Biochemist: The target is the protein with UniProt accession O13629.

Target sequence: MLEAVTNPKSSLATFSKQLNGLLQAKVVVCKSVNPYFNLALENYLYENSTAKHCLLLYTNSPSVIIGRNQNPWVEANVKLCRDNFVNIIRRKSGGGTVFHDFGNLNYSVLMNREEFSHTENASIMIQALRNLGVHARLNQRHDIVLAQSQRKISGSAYKISRNRCYHHGTMLLNSDLEGVREYLRSPSTGILSKGVSSTRSPVSNTKLLKAEFIKQVISCFLLHKSHSTTTKPLSKPRASSKRLYDIEPKSVITLEQNDLLGVPSILKAVNELQSWEWTFGQTPSFKQHLESTELSVSMDISVVHGRLEKVIFSTPNATLEHELSSIPWTGLCYESGFANTFLISGIHSKEAISILKWISDSI

Starting minibinder sequence: DPEEKAWELAEKAFELLRKGDFDEAVRMLQDAIQTARDIGDKEMQAVALSALGLAYERLGDLQRAMDYLEQAIRVAEQTNDEYLIELIKYALEWVKKEQ

The predicted pose of the binder on its target:
């Protein structure tokens, strides 16, 4: 049920007008730090915006964002994230895992399929950086790197469909780069994953003020898209930074999450992004092999849709092997500590208990 | 058949917990604990309290997880099942570990 829609007809007419303005906006600056809402908003604009190009800018609270086809147990320390209130979110675009916090700015350019370019939006970001004294370039992986150190300051990914696409990325301004290592350091061993692996690169902050960078990105975006619609050559891409976004003030909208509580498709998308079935259940199938020389046992696990499909034990003790195989493993969530419930809820031999403890310590 | 009912609630709750239905598992475990208390089955009460602690660990509420596991130990110590006590203590230590 929509919590925001309790109203008489006059409030509905005002909301409809505001929503139409949003769908025509060339720039949307979202003040929400809720990563589930921000990604849902991105998809909503991707599907419904009528602007030829739309720039969305937002910041997320501390979050690990995994790519559409990645394995979260390979890319992150899932338990550490949960224990420290760091979100784990699967995005709808491909690519590798990133960490977002209050010290980075996320950008997304939504456009028609025929407008897609690997380099055009990166050029806009590079110009905005250059106008603020940061010298950067695009590398062969389509990352933006500092010109001197070659350290990565922005990674990006794409979602491309038949008619629409978006190019989105992160810009490192003042992120906690030291803290991110622990959340992205998986404790798992023995995983054979078919998912996309992240390629880690050395990173750096630009140390720019977020408000100043936002102003420059908006100015460069609007100037660049103005020239593209007229097909004029760009003769002077630089403009006075603080005045350009004032030229088209009605085409720049600032949003908060509460402005869109009445949009059912956004609410539905938020609920999907928050679901276990999306974040973990959409993981490409994988296998894991674990061994204990002390216990003379090995364990082979097949995982499908984030759940145990098959578990095979190998041990010289055939009675023990049979006992372990009789446990109903199939269908259980693949998560740290899943074996603990069998320790407590069943009657097992001492040898089986030792192995269940080992499983709890290894996954 | 209050004893059978308590056992059925606990079994369903463990199944829900293993499948990731934590909110419903918590509700069922609260019922199982009360039923076990009403019939005086301290082993069942300790098992259900332990499962509740594990459920809160999965939900990310480590303080409640430890509180319920500690309660489970105290109840289990009123039984003659030294093995159950050992297993609950293991689960408590597992919850306390950093990854």
């Amino acid at each position: 049920m929509l919590e925001a829609v309790t109203n008489p007809k006059s409030s509905l007419a005002t909301f409809s007008k505001q929503l139409n303005g949003l769908l025509q906006a060339k720039v949307v600056v979202c003040k929400s730090v809720n990563p589930y809402f921000n990604l849902a908003l991105e998809n909503y604009l991707y599907e419904n915006s009528t602007a030829k190009h739309c720039l969305l800018l937002y910041t997320n609270s501390p979050s690990v964002i995994i790519g559409r086809n990645q394995n979260p147990w390979v890319e992150a320390n899932v338990k550490l994230c949960r224990d420290n209130f760091v979100n784990i979110i699967r995005r709808k675009s491909g690519g590798g895992t990133v960490f977002h916090d209050f010290g980075n700015l996320n950008y997304s350019v939504l456009m028609n399929r025929e407008e897609f370019s690997h380099t055009e939006n990166a050029s806009i970001m590079i110009q905005a950086l250059r106008n603020l004294g940061v010298h950067a370039r695009l590398n062969q992986r389509h990352d933006i790197v500092l010109a001197q150190s070659q350290r990565k300051i922005s990674g990006s990914a794409y979602k491309i469909s038949r008619n629409r696409c978006y190019h989105h990325g992160t810009m490192l301004l003042n992120s906690d780069l030291e803290g991110v290592r622990e959340y992205l350091r998986s404790p798992s061993t023995g995983i054979l994953s078919k998912g996309v692996s992240s390629t880690r690169s050395p990173v750096s902050n630009t140390k720019l003020l977020k408000a100043e960078f936002i102003k420059q990105v908006i100015s460069c975006f609007l100037l660049h898209k103005s020239h593209s619609t007229t097909t004029k050559p760009l003769s002077k891409p630089r403009a006075s930074s603080k005045r350009l976004y004032d030229i088209e003030p009605k085409s720049v909208i600032t949003l908060e999450q509460n402005d869109l509580l009445g949009v059912p498709s956004i609410l539905k998308a938020v609920n999907e992004l928050q679901s276990w079935e999306w974040t973990f259940g959409q993981t490409p199938s994988f296998k894991q092999h674990l061994e204990s020389t002390e216990l003379s046992v090995s364990m082979d696990i097949s995982v499908v849709h984030g759940r145990l499909e098959k578990v095979i034990f190998s041990t010289p003790n055939a009675t023990l092997e049979h006992e372990l195989s009789s446990i109903p493993w199939t269908g259980l969530c693949y998560e740290s500590g899943f074996a603990n419930t069998f320790l407590i809820s069943g009657i097992h031999s001492k040898e089986a208990i030792s192995i269940l403890k080992w499983i709890s310590d290894s996954i | 058949d209050p004893e059978e009912k308590a056992w059925e609630l606990a079994e369903k709750a463990f199944e829900l917990l293993r499948k990731g239905d934590f909110d419903e598992a918590v509700r069922m475990l609260q019922d199982a604990i009360q039923t076990a208390r009403d019939i005086g089955d301290k082993e069942m009460q300790a098992v259900a309290l332990s499962a509740l602690g594990l459920a809160y660990e999965r939900l990310g509420d480590l303080q409640r997880a430890m509180d319920y596991l500690e309660q489970a130990i105290r109840v289990a110590e009123q039984t003659n099942d030294e093995y159950l006590i050992e297993l609950i203590k293991y689960a408590l230590e597992w919850v306390k570990k950093e990854q």

Structural biologist: All structures and outcomes here are computed predictions, with no binding measurements behind them.

Biochemist: Evaluate K19E with Y83R: better binder, worse or equivalent?

Structural biologist: Predicted to be far worse, so neither stays. The binder's Lys19, in helix 1, hydrogen-bonds through its backbone to target Arg307, while Tyr83, in helix 5, rests against target Ile353. The variant cannot be placed reliably, so contacts don't explain the loss.

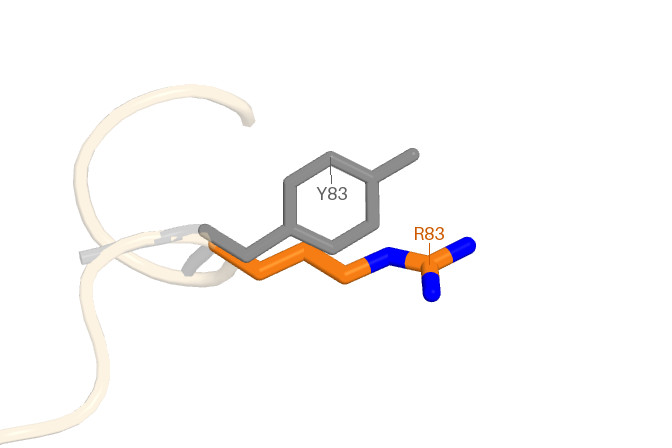
Y83R, with the old binder overlaid on the new pose: old side chain gray, new orange, and no target residue (otherwise blue) near enough to draw. Only one of the repeated predictions is pictured each time, with dashes for its possible hydrogen bonds; only those that persist from model to model count as bonds in the text.

Biochemist: Should I worry about L17W with Y83R?

Structural biologist: No, predicted binding is about the same, and the parent sequence stays. Trp17, in binder helix 1, still meets target Thr341, and binder Arg83 keeps the contact with target Ile353. Tolerance of arginine here makes K19E the likelier culprit earlier.

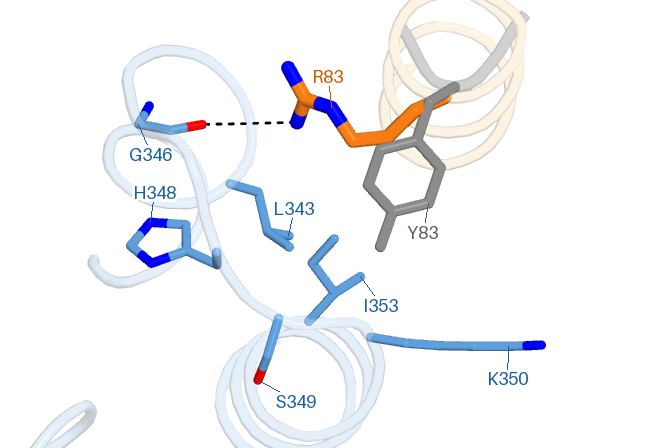
Y83R beside target Leu343, Gly346, His348 and Ile353.

Biochemist: Any binding benefit from S50L, Y83R and L87F?

Structural biologist: None. The set is a large predicted liability and is dropped. In the parent sequence, Ser50 in helix 3 touches target Ile344, and Leu87 in helix 5 touches target Leu343 and Ile353. Larger side chains may crowd this hydrophobic patch, but there is no dependable pose to confirm that.

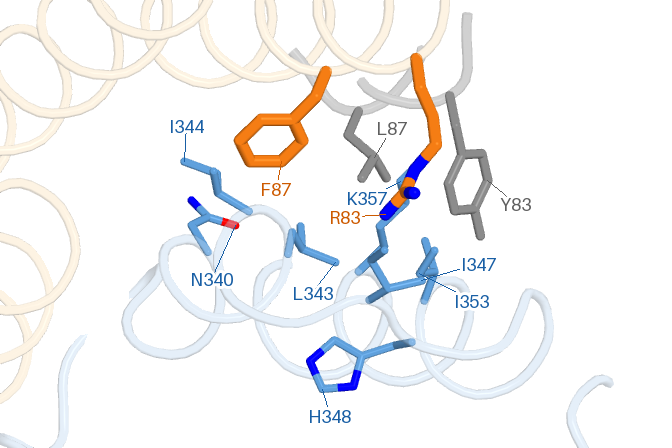
Y83R and L87F near target Leu343, Ile344 and Ile353.

Biochemist: Would you expect A10L with A91V to help engage the target?

Structural biologist: Yes, the predicted gain is large, and both enter the parent sequence. Binder position 10, in helix 1, has no steady target contact before or after. In helix 5, Ala91 grazes target Ile344, whereas valine also brushes Asn340. Binder Phe14 gains contact with target Ile344 as Ser50 loses it, and binder Arg58 hydrogen-bonds to target Gly337's backbone. The added hydrophobic bulk may settle the binder's helices, though neither replacement can be credited alone.

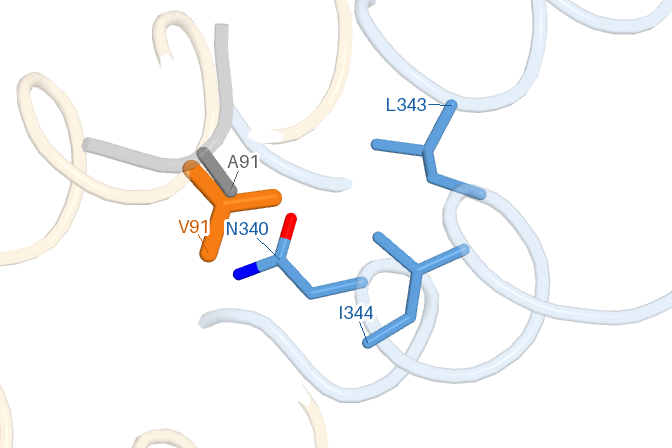
A91V beside target Asn340, Leu343 and Ile344.

Biochemist: Would G20L, L87I and V95W make it bind any differently?

Structural biologist: Yes, far more weakly in the prediction, so none is kept. Loop residue Leu20 lies against target Trp276 and Cys333, where glycine only skims Cys333. Binder Ile87 adds target Ile344, while position 95, also in helix 5, still makes no lasting contact. However, binder Arg18 loses hydrogen bonds to the backbones of target Cys333 and Thr341. Replacing a flexible glycine may distort the adjoining end of helix 1.

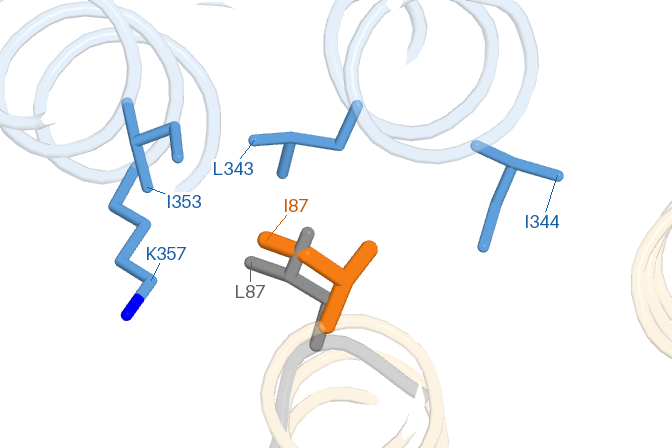
L87I among target Leu343, Ile344, Ile353 and Lys357.

Biochemist: What's the verdict on L62Y, L87F and K97H?

Structural biologist: Unfavourable, with far weaker predicted binding, so the parent sequence stands. Its Leu62, in helix 4, touches target Asp83, Leu87 sits on the hydrophobic patch, and Lys97, in helix 5, forms a salt bridge with target Asp361. The variant's placement is too uncertain to read contacts. Both variants containing Phe87 fare badly, which casts suspicion on the ring without isolating it.

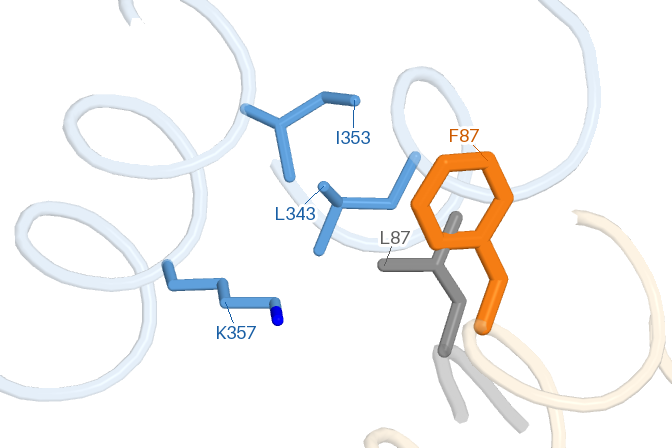
L87F facing target Leu343, Ile353 and Lys357.

Biochemist: Evaluate W7R, L17M and Y83R: better, worse or equivalent?

Structural biologist: Slightly better, as modelled, and all are carried forward. Binder position 7, in helix 1, has no stable target contact either way. Met17 meets target Thr341 more lightly than leucine. Binder Arg83 trades tyrosine's firmer contact with target Ile353 for glancing ones with Leu343, Gly346 and Ile353. Binder Ser50 regains target Ile344, but Arg18 loses hydrogen bonds, so the contacts don't clearly explain the gain.

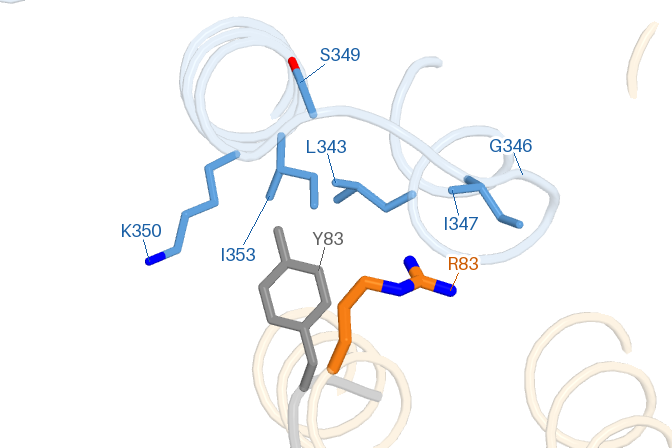
Y83R near target Leu343, Gly346 and Ile353.

Biochemist: Should I be concerned about R18M, S50A and V91L?

Structural biologist: No, they seem to leave predicted binding alone, and they aren't adopted. Met18, in binder helix 1, keeps arginine's contacts with target Leu332 and Phe342 but loses Pro328, suggesting that a nonpolar chain does much of the job. Binder Ala50 eases off target Ile344, while Leu91 settles against target Asn340.

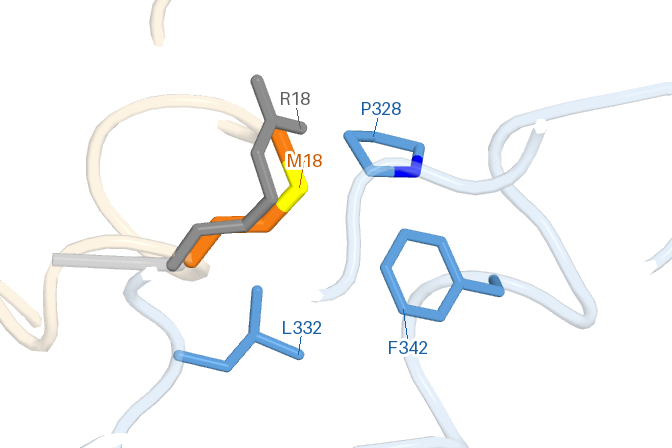
R18M beside target Pro328, Leu332 and Phe342.

Biochemist: Any benefit from S50A, L54F and V91L?

Structural biologist: None, predicted binding worsens and the set is dropped. Leu54, in binder helix 3, contacts target Asn340, Thr341 and Ile344; phenylalanine loses Ile344. Binder Glu57 also loses its salt bridge to target Lys79. Since the other replacements are tolerated in the previous variant, I infer that a rigid ring fits poorly here.

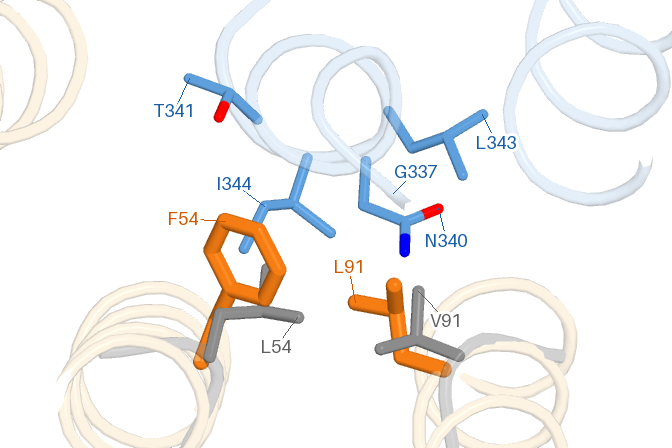
L54F and V91L near target Asn340, Thr341 and Ile344.

Biochemist: Would you expect M17Q to help?

Structural biologist: No, modelled engagement seems unaffected, so methionine stays. Both side chains only graze target Thr341. Hydrogen bonds to the target's backbone appear elsewhere, while binder Phe14, Ser50 and Leu54 lose contact with target Ile344, changes that may cancel out.

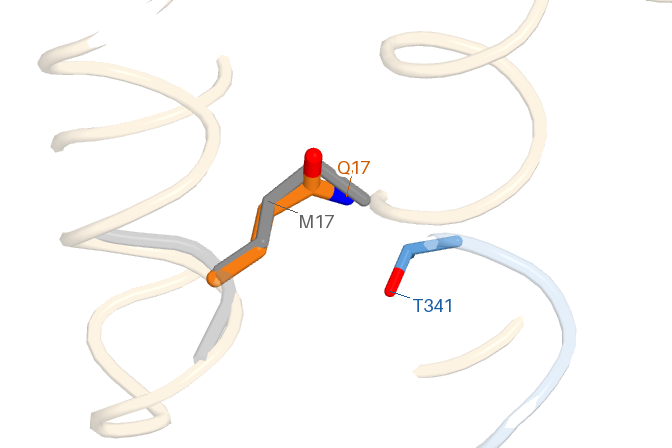
M17Q beside target Thr341.

Biochemist: Would the R83Y variant bind any differently from the parent sequence?

Structural biologist: Yes, it is predicted to bind more weakly, so arginine stays. Its light contacts with target Leu343, Gly346 and Ile353 vanish with tyrosine. This single replacement shows that arginine is favored in this background, perhaps because its long, flexible chain reaches the target more easily.

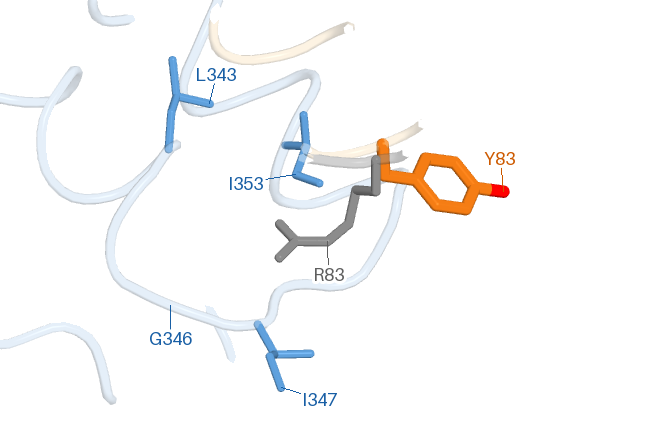
R83Y near target Leu343, Gly346, Ile347 and Ile353.

Biochemist: What's the verdict on E11Y, S50A and V91L?

Structural biologist: Neutral. Computed binding is about the same, and the parent sequence stays. Neither glutamate nor tyrosine at binder position 11, in helix 1, holds a target contact. Binder Leu91 nestles against target Asn340 and Ile344, possibly offsetting the retreat of Ala50 and Leu54 from that isoleucine.

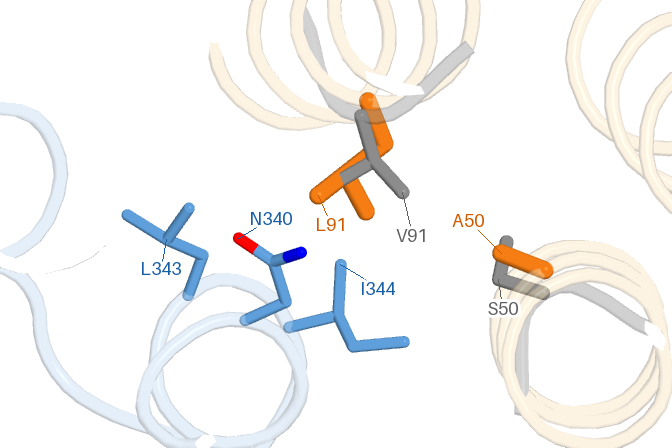
V91L and S50A beside target Asn340, Leu343 and Ile344.

Biochemist: And S50A with V91L alone: better, worse or equivalent?

Structural biologist: Slightly better in the prediction, and both are kept. Binder Leu91 sits against target Asn340 and Ile344, which valine merely brushes, while Ala50 touches that isoleucine more lightly than serine. Leucine's extra reach may fill space better, though these replacements never appear separately. The comparison also points to L54F as the earlier liability.

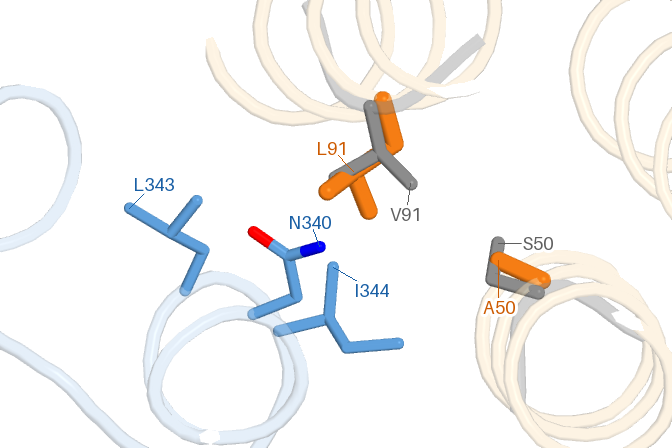
V91L and S50A with target Asn340, Leu343 and Ile344.

Biochemist: Should I worry about R18L?

Structural biologist: No, expected binding hardly changes, and arginine stays. Binder Leu18 keeps target Leu332 and Phe342 and exchanges Pro328 for Thr341, while binder Lys19 loses its hydrogen bond to target Arg307. As with methionine, the positive charge appears dispensable.

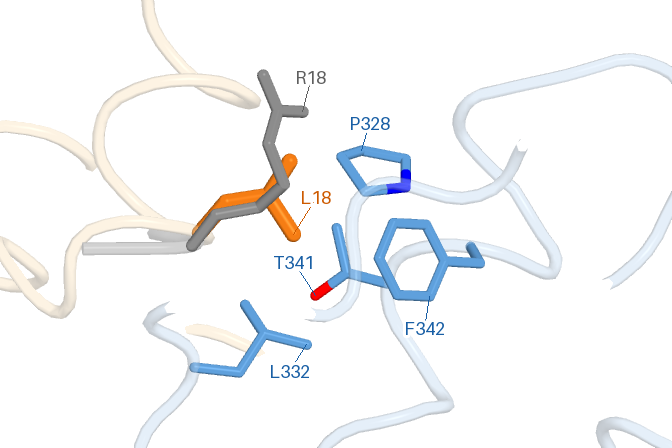
R18L among target Pro328, Leu332, Thr341 and Phe342.

Biochemist: Which design is best overall?

Structural biologist: The one carrying W7R, A10L, L17M, S50A, Y83R and A91L. It is predicted to be far better than the start, with a confidently modelled interface.

Its sequence: DPEEKARELLEKAFELMRKGDFDEAVRMLQDAIQTARDIGDKEMQAVALAALGLAYERLGDLQRAMDYLEQAIRVAEQTNDERLIELIKYLLEWVKKEQ

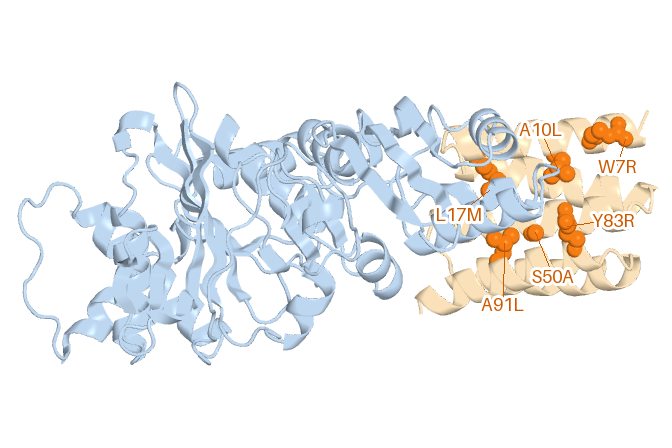
The final complex, target pale blue and binder pale orange, with side chains that differ from the start as orange spheres.

Biochemist: What does this target want from a binder?

Structural biologist: The predictions favor closely fitted hydrophobic side chains around target Asn340, Thr341, Leu343, Ile344 and Ile353. The binder supplies Phe14 and leucines at 54, 87 and 91, with a small residue at 50. The largest gain accompanies added aliphatic bulk at 10 and 91 together, so packing behind the interface may matter too.

At binder position 83 they favor arginine, which in the final design touches target Ile353 and hydrogen-bonds to His348's backbone. Binder position 17 is permissive, and 18 accepts arginine, methionine or leucine against target Leu332 and Phe342.

Other contacts persist, though no replacement tests them. Binder Glu57 pairs with target Lys79 and Arg82, and binder Arg58 with target Glu335. The binder's Tyr90 and Trp94 combine aromatic packing with hydrogen bonds around target Lys357, Ser360 and Asp361.

The predictions disfavor phenylalanine at binder position 54 and a return to tyrosine at 83. Phenylalanine at 87, leucine at 20 or 50 and glutamate at 19 also look risky, although each appears only alongside other replacements.